# Nanobody mutations against an HTH gntR-type domain-containing protein

The surface covered by the starting nanobody was a helical stretch near the C-terminus of the target, an HTH gntR-type domain-containing protein. All structures and binding changes described here came from computation, and none was measured in the lab.

Target sequence: MKLEERSIAFHLDPPSGIPTYLQLVQQVKHAVRYEMLRPGDRLPTAREVVEDLAINPNTVLKAYRELEHEGFVHSRPGAGTFVSDGAPAPLARSVHAPLRRTLDRWLVHAHAARLDRESVIALFTLALHDAYGSEETHGRRS

Starting nanobody: QVQLVESGGGLVQPGRSLRLSCAASGYTFSNKLTAWYRQAPGKQRELVASILGEDITAYADSVKGRFTISRDNGKNTVYLQMNSLKPEDTAVYYCNVASNDYWGQGTQVTVSS

Structure prediction before any mutation:
Amino acid sequence: MKLEERSIAFHLDPPSGIPTYLQLVQQVKHAVRYEMLRPGDRLPTAREVVEDLAINPNTVLKAYRELEHEGFVHSRPGAGTFVSDGAPAPLARSVHAPLRRTLDRWLVHAHAARLDRESVIALFTLALHDAYGSEETHGRRS
Amino acid sequence: QVQLVESGGGLVQPGRSLRLSCAASGYTFSNKLTAWYRQAPGKQRELVASILGEDITAYADSVKGRFTISRDNGKNTVYLQMNSLKPEDTAVYYCNVASNDYWGQGTQVTVSS
Repeated sequence: MKLEERSIAFHLDPPSGIPTYLQLVQQVKHAVRYEMLRPGDRLPTAREVVEDLAINPNTVLKAYRELEHEGFVHSRPGAGTFVSDGAPAPLARSVHAPLRRTLDRWLVHAHAARLDRESVIALFTLALHDAYGSEETHGRRS
Repeated sequence: QVQLVESGGGLVQPGRSLRLSCAASGYTFSNKLTAWYRQAPGKQRELVASILGEDITAYADSVKGRFTISRDNGKNTVYLQMNSLKPEDTAVYYCNVASNDYWGQGTQVTVSS
């Protein structure tokens, strides 16, 4: 079925240490949360994901089963995997759209300052840790 | 398979306008950060203008108010409108996509009496 473009393109971050299937799960959840995926949208098939990312198709199937278990997607035999009508509600557009525009302006300025991708990630990560603390130490911060 | 092709350069007199185009094949500009750079003989390549999404833009101070970057999703093309051209704008202008560091071959702009 090639009448519509895919609604999500997955990417992997191998240095993160996060298991591949969980990276896929998280990306779908965030896409739903920020309205990049909406109820009824089709996820890429396992074959399409394998072609894009060169990963084991069982990893994709594992991610999709987890998403289905959590109520984000459902499988339609012969048609694919789709975002469920009962998927958890997204963050309000009045909240996430202005934040995204601010982030995009930041990115344009970072590019003008000649930061490459790696530097952008590092700067944002440092800012995030300053504001919210480390994920593994928030309960023991002295 | 990605190709970026710049066009619209030429020889013009000071005070005139040119519109540069960057057409992509094998790639869709869409949301990607895309920029125009220029390089004059004997100088380093410098950023002229950039666009992210539909309307988030930035400009070098030397071109603010004179140049406008824009895009047309229907034509998969990014533009640079260059008004009030000065001899100092003489350079080869390059189109660039930041995410994959794609570059075109460049188009020459010469502003001279």

Residues were numbered sequentially along each chain, without an antibody numbering scheme. The binder's Leu52 and Ile56, in CDR2, lay around target Val108, while its Asp55 formed a salt bridge with target Arg101. Binder Leu33 and Tyr37 met target His111, and binder Leu47 met target Ala112. The starting design served as the first running best.

## 1. Ser50 to Arg, Leu52 to Arg, Ile56 to Thr

In the modelled complex, this mutant bound far less favorably than the running best and was dropped. It could not be placed reliably on the target. Previously, binder Leu52 had covered target Asp104, Leu107 and Val108, and binder Ile56 had also reached Val108. Charged and polar groups plausibly suited this hydrophobic patch poorly, though no single mutation could be blamed.

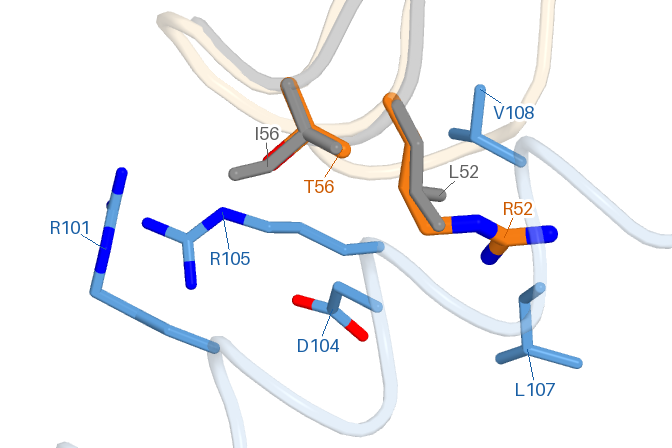
Leu52 to Arg and Ile56 to Thr, laid onto the earlier pose by target Asp104, Leu107 and Val108, with old side chains gray, new ones orange and target residues blue. These views use one predicted model apiece and draw its polar contacts as dashes; the discussion ignores those that don't recur across predictions.

## 2. Ile56 to Ala

Ile56 to Ala behaved as an improved binder in the prediction and became the running best. Alanine kept isoleucine's contacts with target Asp104, Arg105 and Val108 but no longer reached Arg101, and binder Asp55 lost its salt bridge there. Binder Ala58 now touched target Val108, suggesting that the smaller side chain let CDR2 settle closer to the helix.

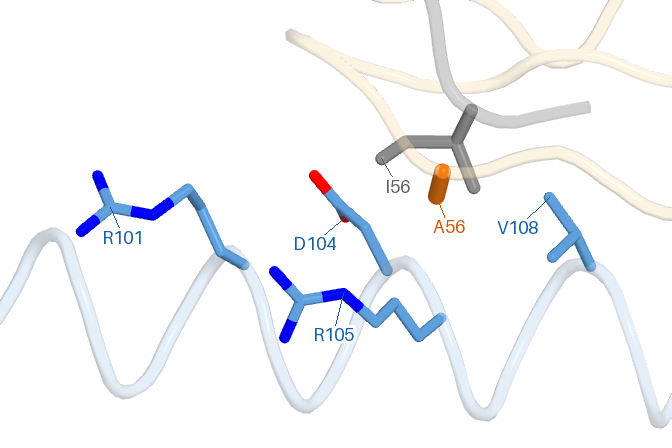
Ile56 to Ala beside target Arg101, Asp104, Arg105 and Val108.

## 3. Gly53 to His

The Gly53 to His mutant was expected to lose affinity and was set aside. Glycine had only grazed target Asp104, whereas histidine rested against it and formed a hydrogen bond. However, binder Leu52 lost target Leu107, and the hydrogen bond to target His111 passed from binder Tyr37 to Ser50. The added bulk may have disturbed the neighboring fit.

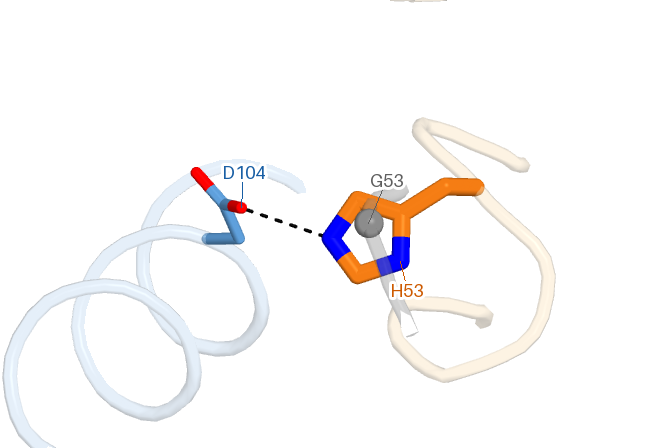
Gly53 to His beside target Asp104.

## 4. Thr28 to Arg

The computed verdict on Thr28 to Arg was essentially unchanged binding, and threonine was retained. Neither side chain made a lasting contact with the target in this pose, so the added charge apparently had no partner.

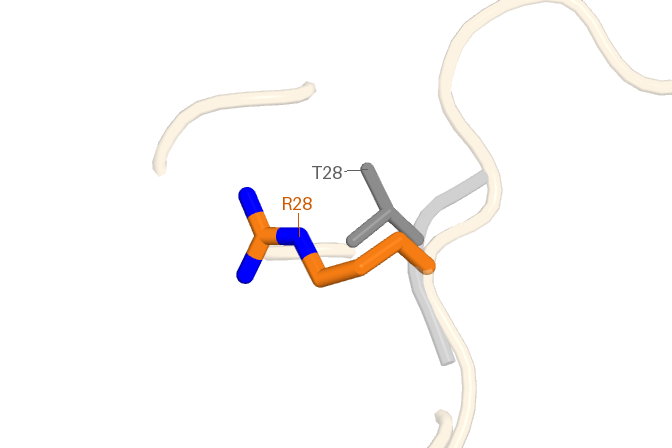
Thr28 to Arg, with the old binder laid onto the new pose and no target residue near enough to draw.

## 5. Leu52 to Trp, Gly53 to Pro, Asp55 to Leu

The predicted affinity of this mutant was severely compromised, and it was discarded. No dependable binding arrangement emerged, so its contacts could not explain the result. Tryptophan might have crowded leucine's place by target Leu107 and Val108, or proline might have distorted CDR2. The replaced Asp55 had been only marginally in contact.

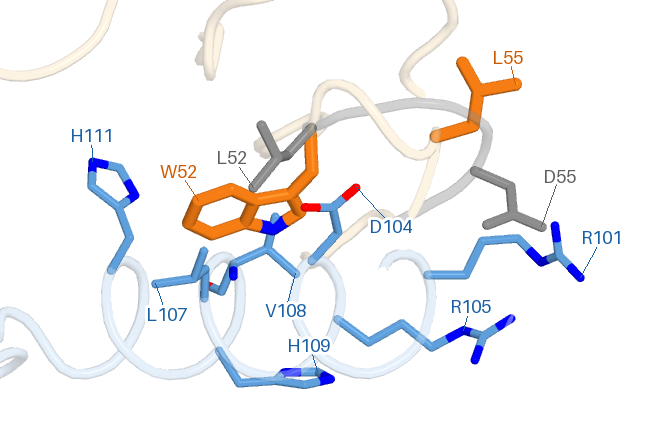
Leu52 to Trp and Asp55 to Leu, laid onto the earlier pose near target Arg101, Arg105, Leu107 and Val108.

## 6. Phe29 to Tyr, Ser30 to Arg, Ser99 to Gly

These mutations left the nanobody a stronger predicted binder, and all were carried forward. None of the old residues had held a steady contact. Now the binder repositioned, and CDR1 engaged the target's N-terminal strand and adjoining loop. Binder Tyr29 lay against target Arg6, Ile8 and Ala9 and hydrogen-bonded to Asp52.

Binder Arg30 formed salt bridges with target Glu5 and Asp41, a hydrogen bond to the Met36 backbone and a backbone pairing with Arg6, despite the like charge of target Arg38 nearby. Binder Gly99 made no steady contact. The new CDR1 contacts were the likely source of the gain, but no mutation was isolated.

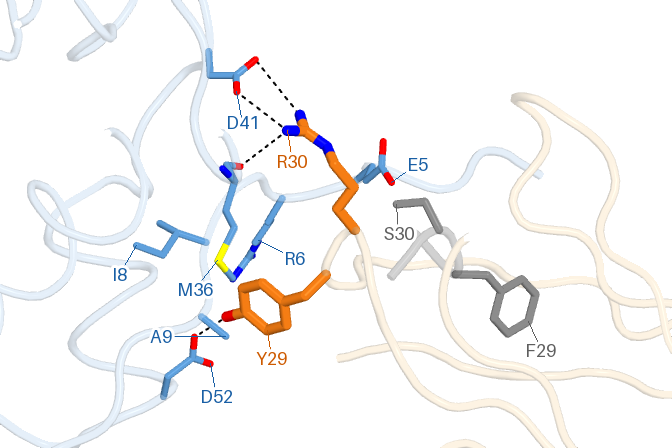
Ser30 to Arg and Phe29 to Tyr near target Glu5, Arg6, Asp41 and Asp52, with the old binder laid onto the new pose.

## 7. Leu52 to Tyr

In the modelled complex, Leu52 to Tyr bound less favorably than the running best, so leucine stayed. Tyrosine preserved the contacts with target Asp104, Leu107 and Val108 and added a hydrogen bond to Arg100. The contacts therefore did not explain the loss; a compact aliphatic side chain may simply have fitted better.

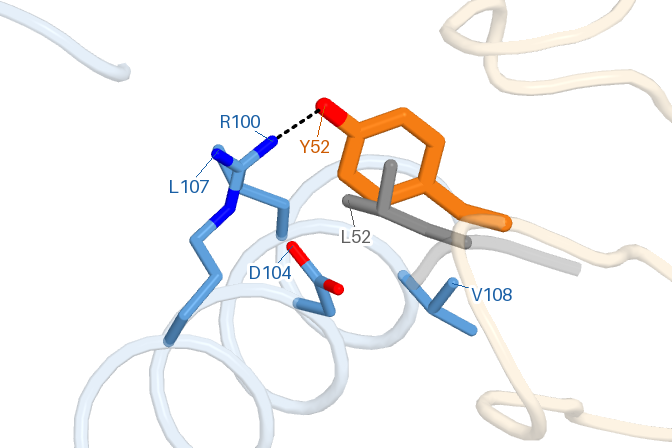
Leu52 to Tyr beside target Arg100, Asp104, Leu107 and Val108.

## 8. Tyr27 to Lys, Ser50 to Leu, Ile51 to Met

This mutant behaved as a compromised binder in the prediction and was not kept. Binder Tyr27 had touched target Glu4 and Arg6 and hydrogen-bonded to Asp52, all of which lysine gave up. Binder Leu50 met target Val108, His111 and Ala112 more fully than serine had, while Met51 remained peripheral. The binder also moved, breaking the links from its Arg30 to target Glu5 and from its Tyr37 to target His111. These losses apparently outweighed the added packing.

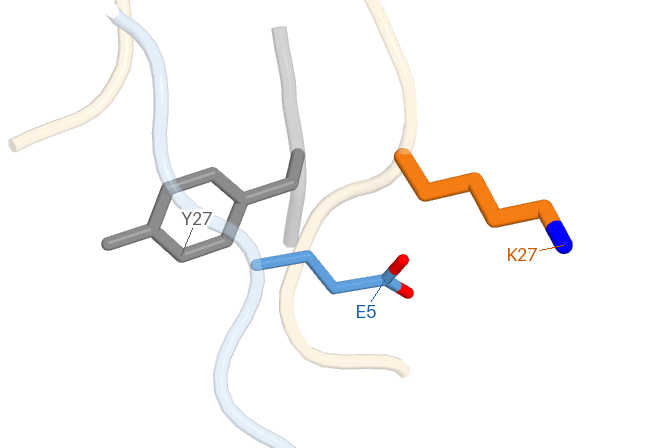
Tyr27 to Lys near target Glu5, with the old binder laid onto the new pose.

## 9. Tyr29 to Leu, Gly53 to Ser, Glu54 to Gln

This mutant was expected to lose affinity, and the running best stood. Binder Leu29 kept neither tyrosine's packing at target Arg6, Ile8 and Ala9 nor its hydrogen bond to Asp52. Neutral Gln54 gave up the salt bridge that binder Glu54 had made with target Arg101. Ser53, like glycine, only skimmed target Asp104. Either loss could have contributed.

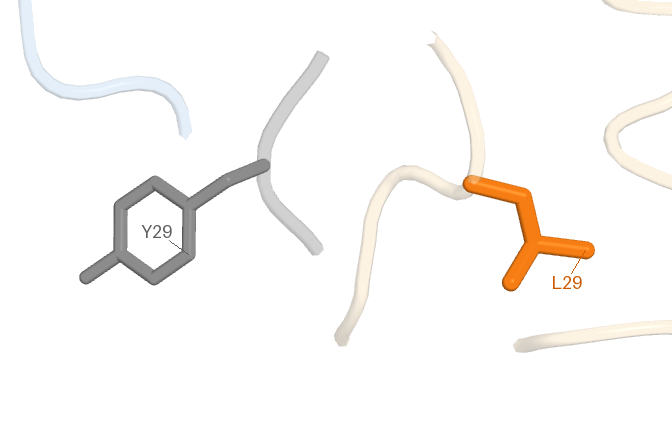
Tyr29 to Leu, with the old binder laid onto the new pose and no target residue within drawing range.

## 10. Tyr27 to Phe, Tyr29 to Trp, Leu33 to Phe

The computed verdict on this mutant was greatly reduced binding, and it was dropped. Binder Phe33 added target Leu107 to leucine's contacts with Val108 and His111. However, Phe27 and Trp29 both disengaged, and binder Arg30 lost target Glu5. Both tyrosines had hydrogen-bonded to target Asp52, suggesting that rings without hydroxyls were insufficient, although Phe33 could also have displaced the loop.

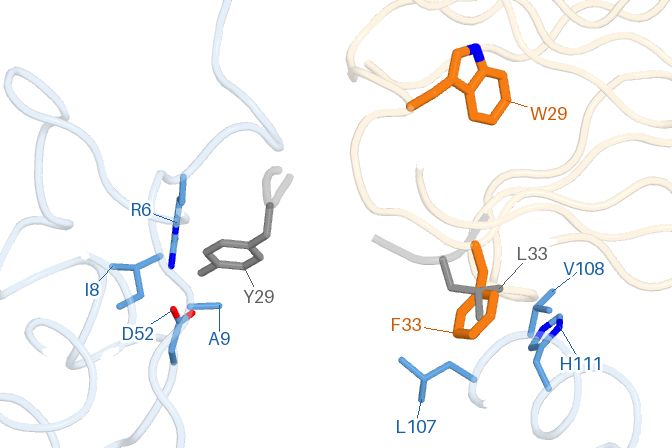
Leu33 to Phe and Tyr29 to Trp, with target Arg6, Ile8, Asp52, Leu107, Val108 and His111.

## 11. Ala58 to Tyr

Predicted affinity for Ala58 to Tyr was improved, making it the running best. Alanine had only brushed target Val108, His109 and Ala112, whereas tyrosine lay against Val108 and Ala112, probably covering exposed hydrophobic surface. Elsewhere, binder Tyr29 gained packing with target Asp52, while binder Arg30 lost its salt bridge to target Glu5.

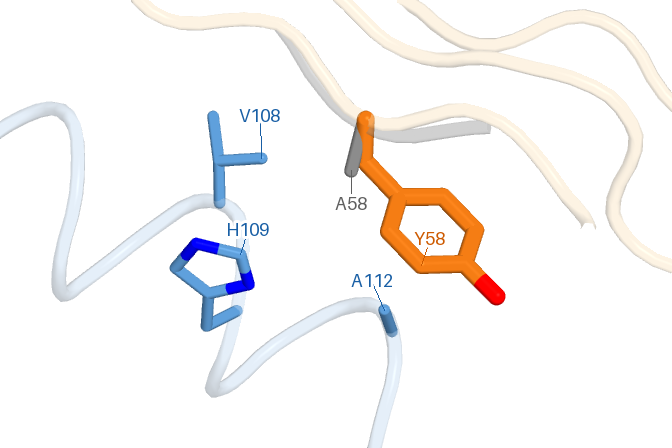
Ala58 to Tyr beside target Val108, His109 and Ala112.

## 12. Thr28 to Ala

Thr28 to Ala left the nanobody a weaker predicted binder and was rejected. Unlike in mutant 4, threonine now sat in the interface, touching target Leu3 and pairing its backbone with Glu4 and Arg6. Alanine merely grazed target Glu5, and binder Tyr29 lost target Ile8 and Asp52. Threonine's branched side chain, which favors extended backbones, may have supported the pairing.

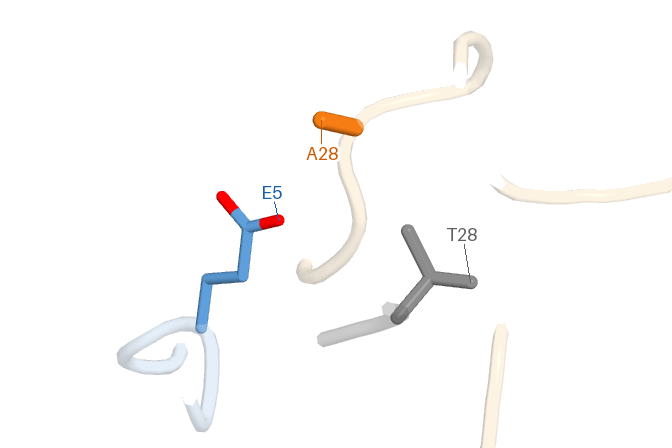
Thr28 to Ala near target Glu5, with the old binder laid onto the new pose.

## 13. Asn31 to Asp

In the modelled complex, Asn31 to Asp bound far less favorably than the running best and was discarded. Asparagine had hydrogen-bonded to target Asp104; aspartate, lacking the amide donor and probably repelled, held no contact. Binder Ala24, Ser25 and Gly26 also let go of target Leu3, Met1 and Glu4, respectively.

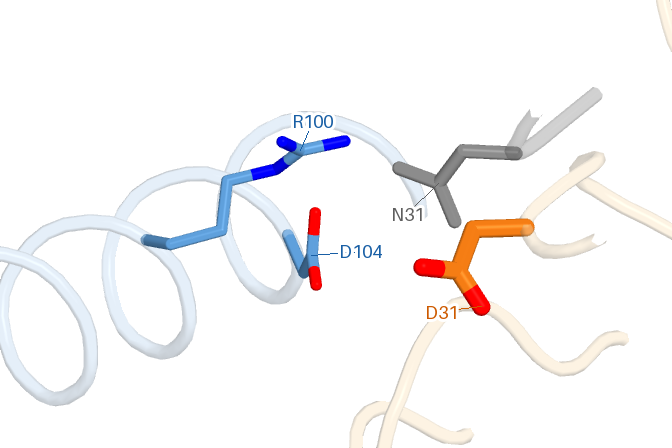
Asn31 to Asp near target Arg100 and Asp104.

## 14. Tyr27 to Glu

Tyr27 to Glu behaved as a severely compromised binder in the prediction, so tyrosine stayed. Tyrosine had rested on target Arg6, which glutamate scarcely reached despite its opposite charge. The binder shifted, and its residues 24 to 26 lost their hold on the target's N-terminus. Repulsion from target Glu4, Glu51 and Asp52 may have compounded the lost packing.

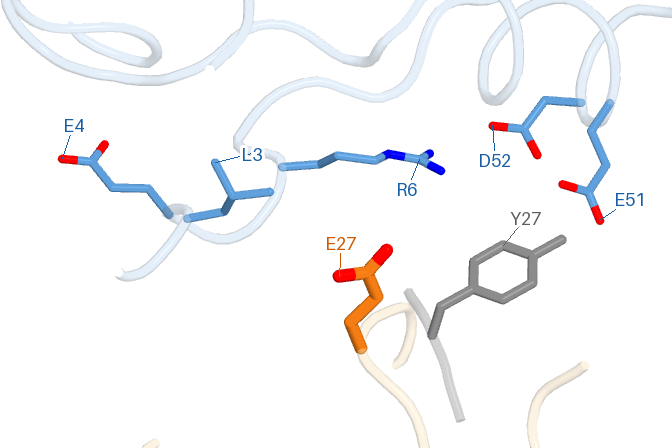
Tyr27 to Glu with target Glu4, Arg6, Glu51 and Asp52.

## 15. Gly26 to Leu, Tyr27 to Ile, Ser50 to Gly

This mutant was expected to lose much affinity and was not kept. Binder Leu26 lost glycine's backbone hydrogen bond to target Glu4, Ile27 left target Arg6, and Gly50 gave up a faint contact with target Val108. Binder Thr28 also lost its bond to target Glu4. Disrupted strand pairing was a plausible cause, though the mutations were not separated.

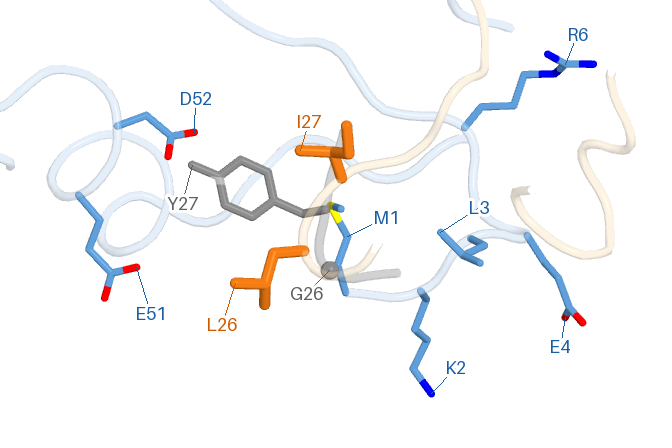
Tyr27 to Ile and Gly26 to Leu near target Met1, Leu3, Glu4 and Arg6.

## The overall best design

Mutant 11 was the overall best, carrying Phe29 to Tyr, Ser30 to Arg, Ile56 to Ala, Ala58 to Tyr and Ser99 to Gly. Its interface was modelled with confidence, and its predicted binding was far better than that of the starting design.

Final sequence: QVQLVESGGGLVQPGRSLRLSCAASGYTYRNKLTAWYRQAPGKQRELVASILGEDATYYADSVKGRFTISRDNGKNTVYLQMNSLKPEDTAVYYCNVAGNDYWGQGTQVTVSS

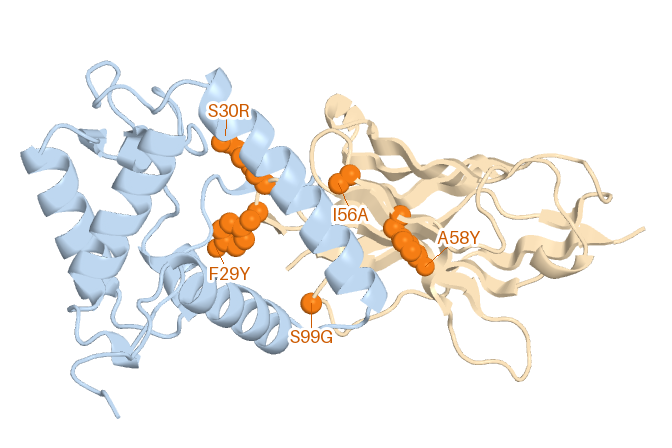
The whole final complex, with the target pale blue, the binder pale orange and side chains differing from the start as orange spheres.

## What this target wants from a binder

The predictions favored gripping two surfaces at once. On the target helix bearing Val108 and His111, they favored binder Leu52, a small residue at 56 and tyrosine at 58, supported by Leu33, Tyr37 and Leu47. At its polar edge, binder Asn31 met target Asp104, and binder Glu54 met target Arg101.

Along the target's N-terminal strand, they favored backbone pairing through binder Gly26, Thr28 and Arg30. Tyrosines at binder positions 27 and 29 lay on target Arg6, with Tyr29 also bonding to target Asp52, while Arg30 reached target Asp41.

Single mutants argued against acidic side chains at binder positions 27 and 31, alanine at 28, tyrosine at 52 and histidine at 53. Replacements of Gly26, Tyr29 and Ser50 also fared poorly, though only in combinations. An extra hydrogen bond or more packing was often not enough, particularly when existing contacts were lost.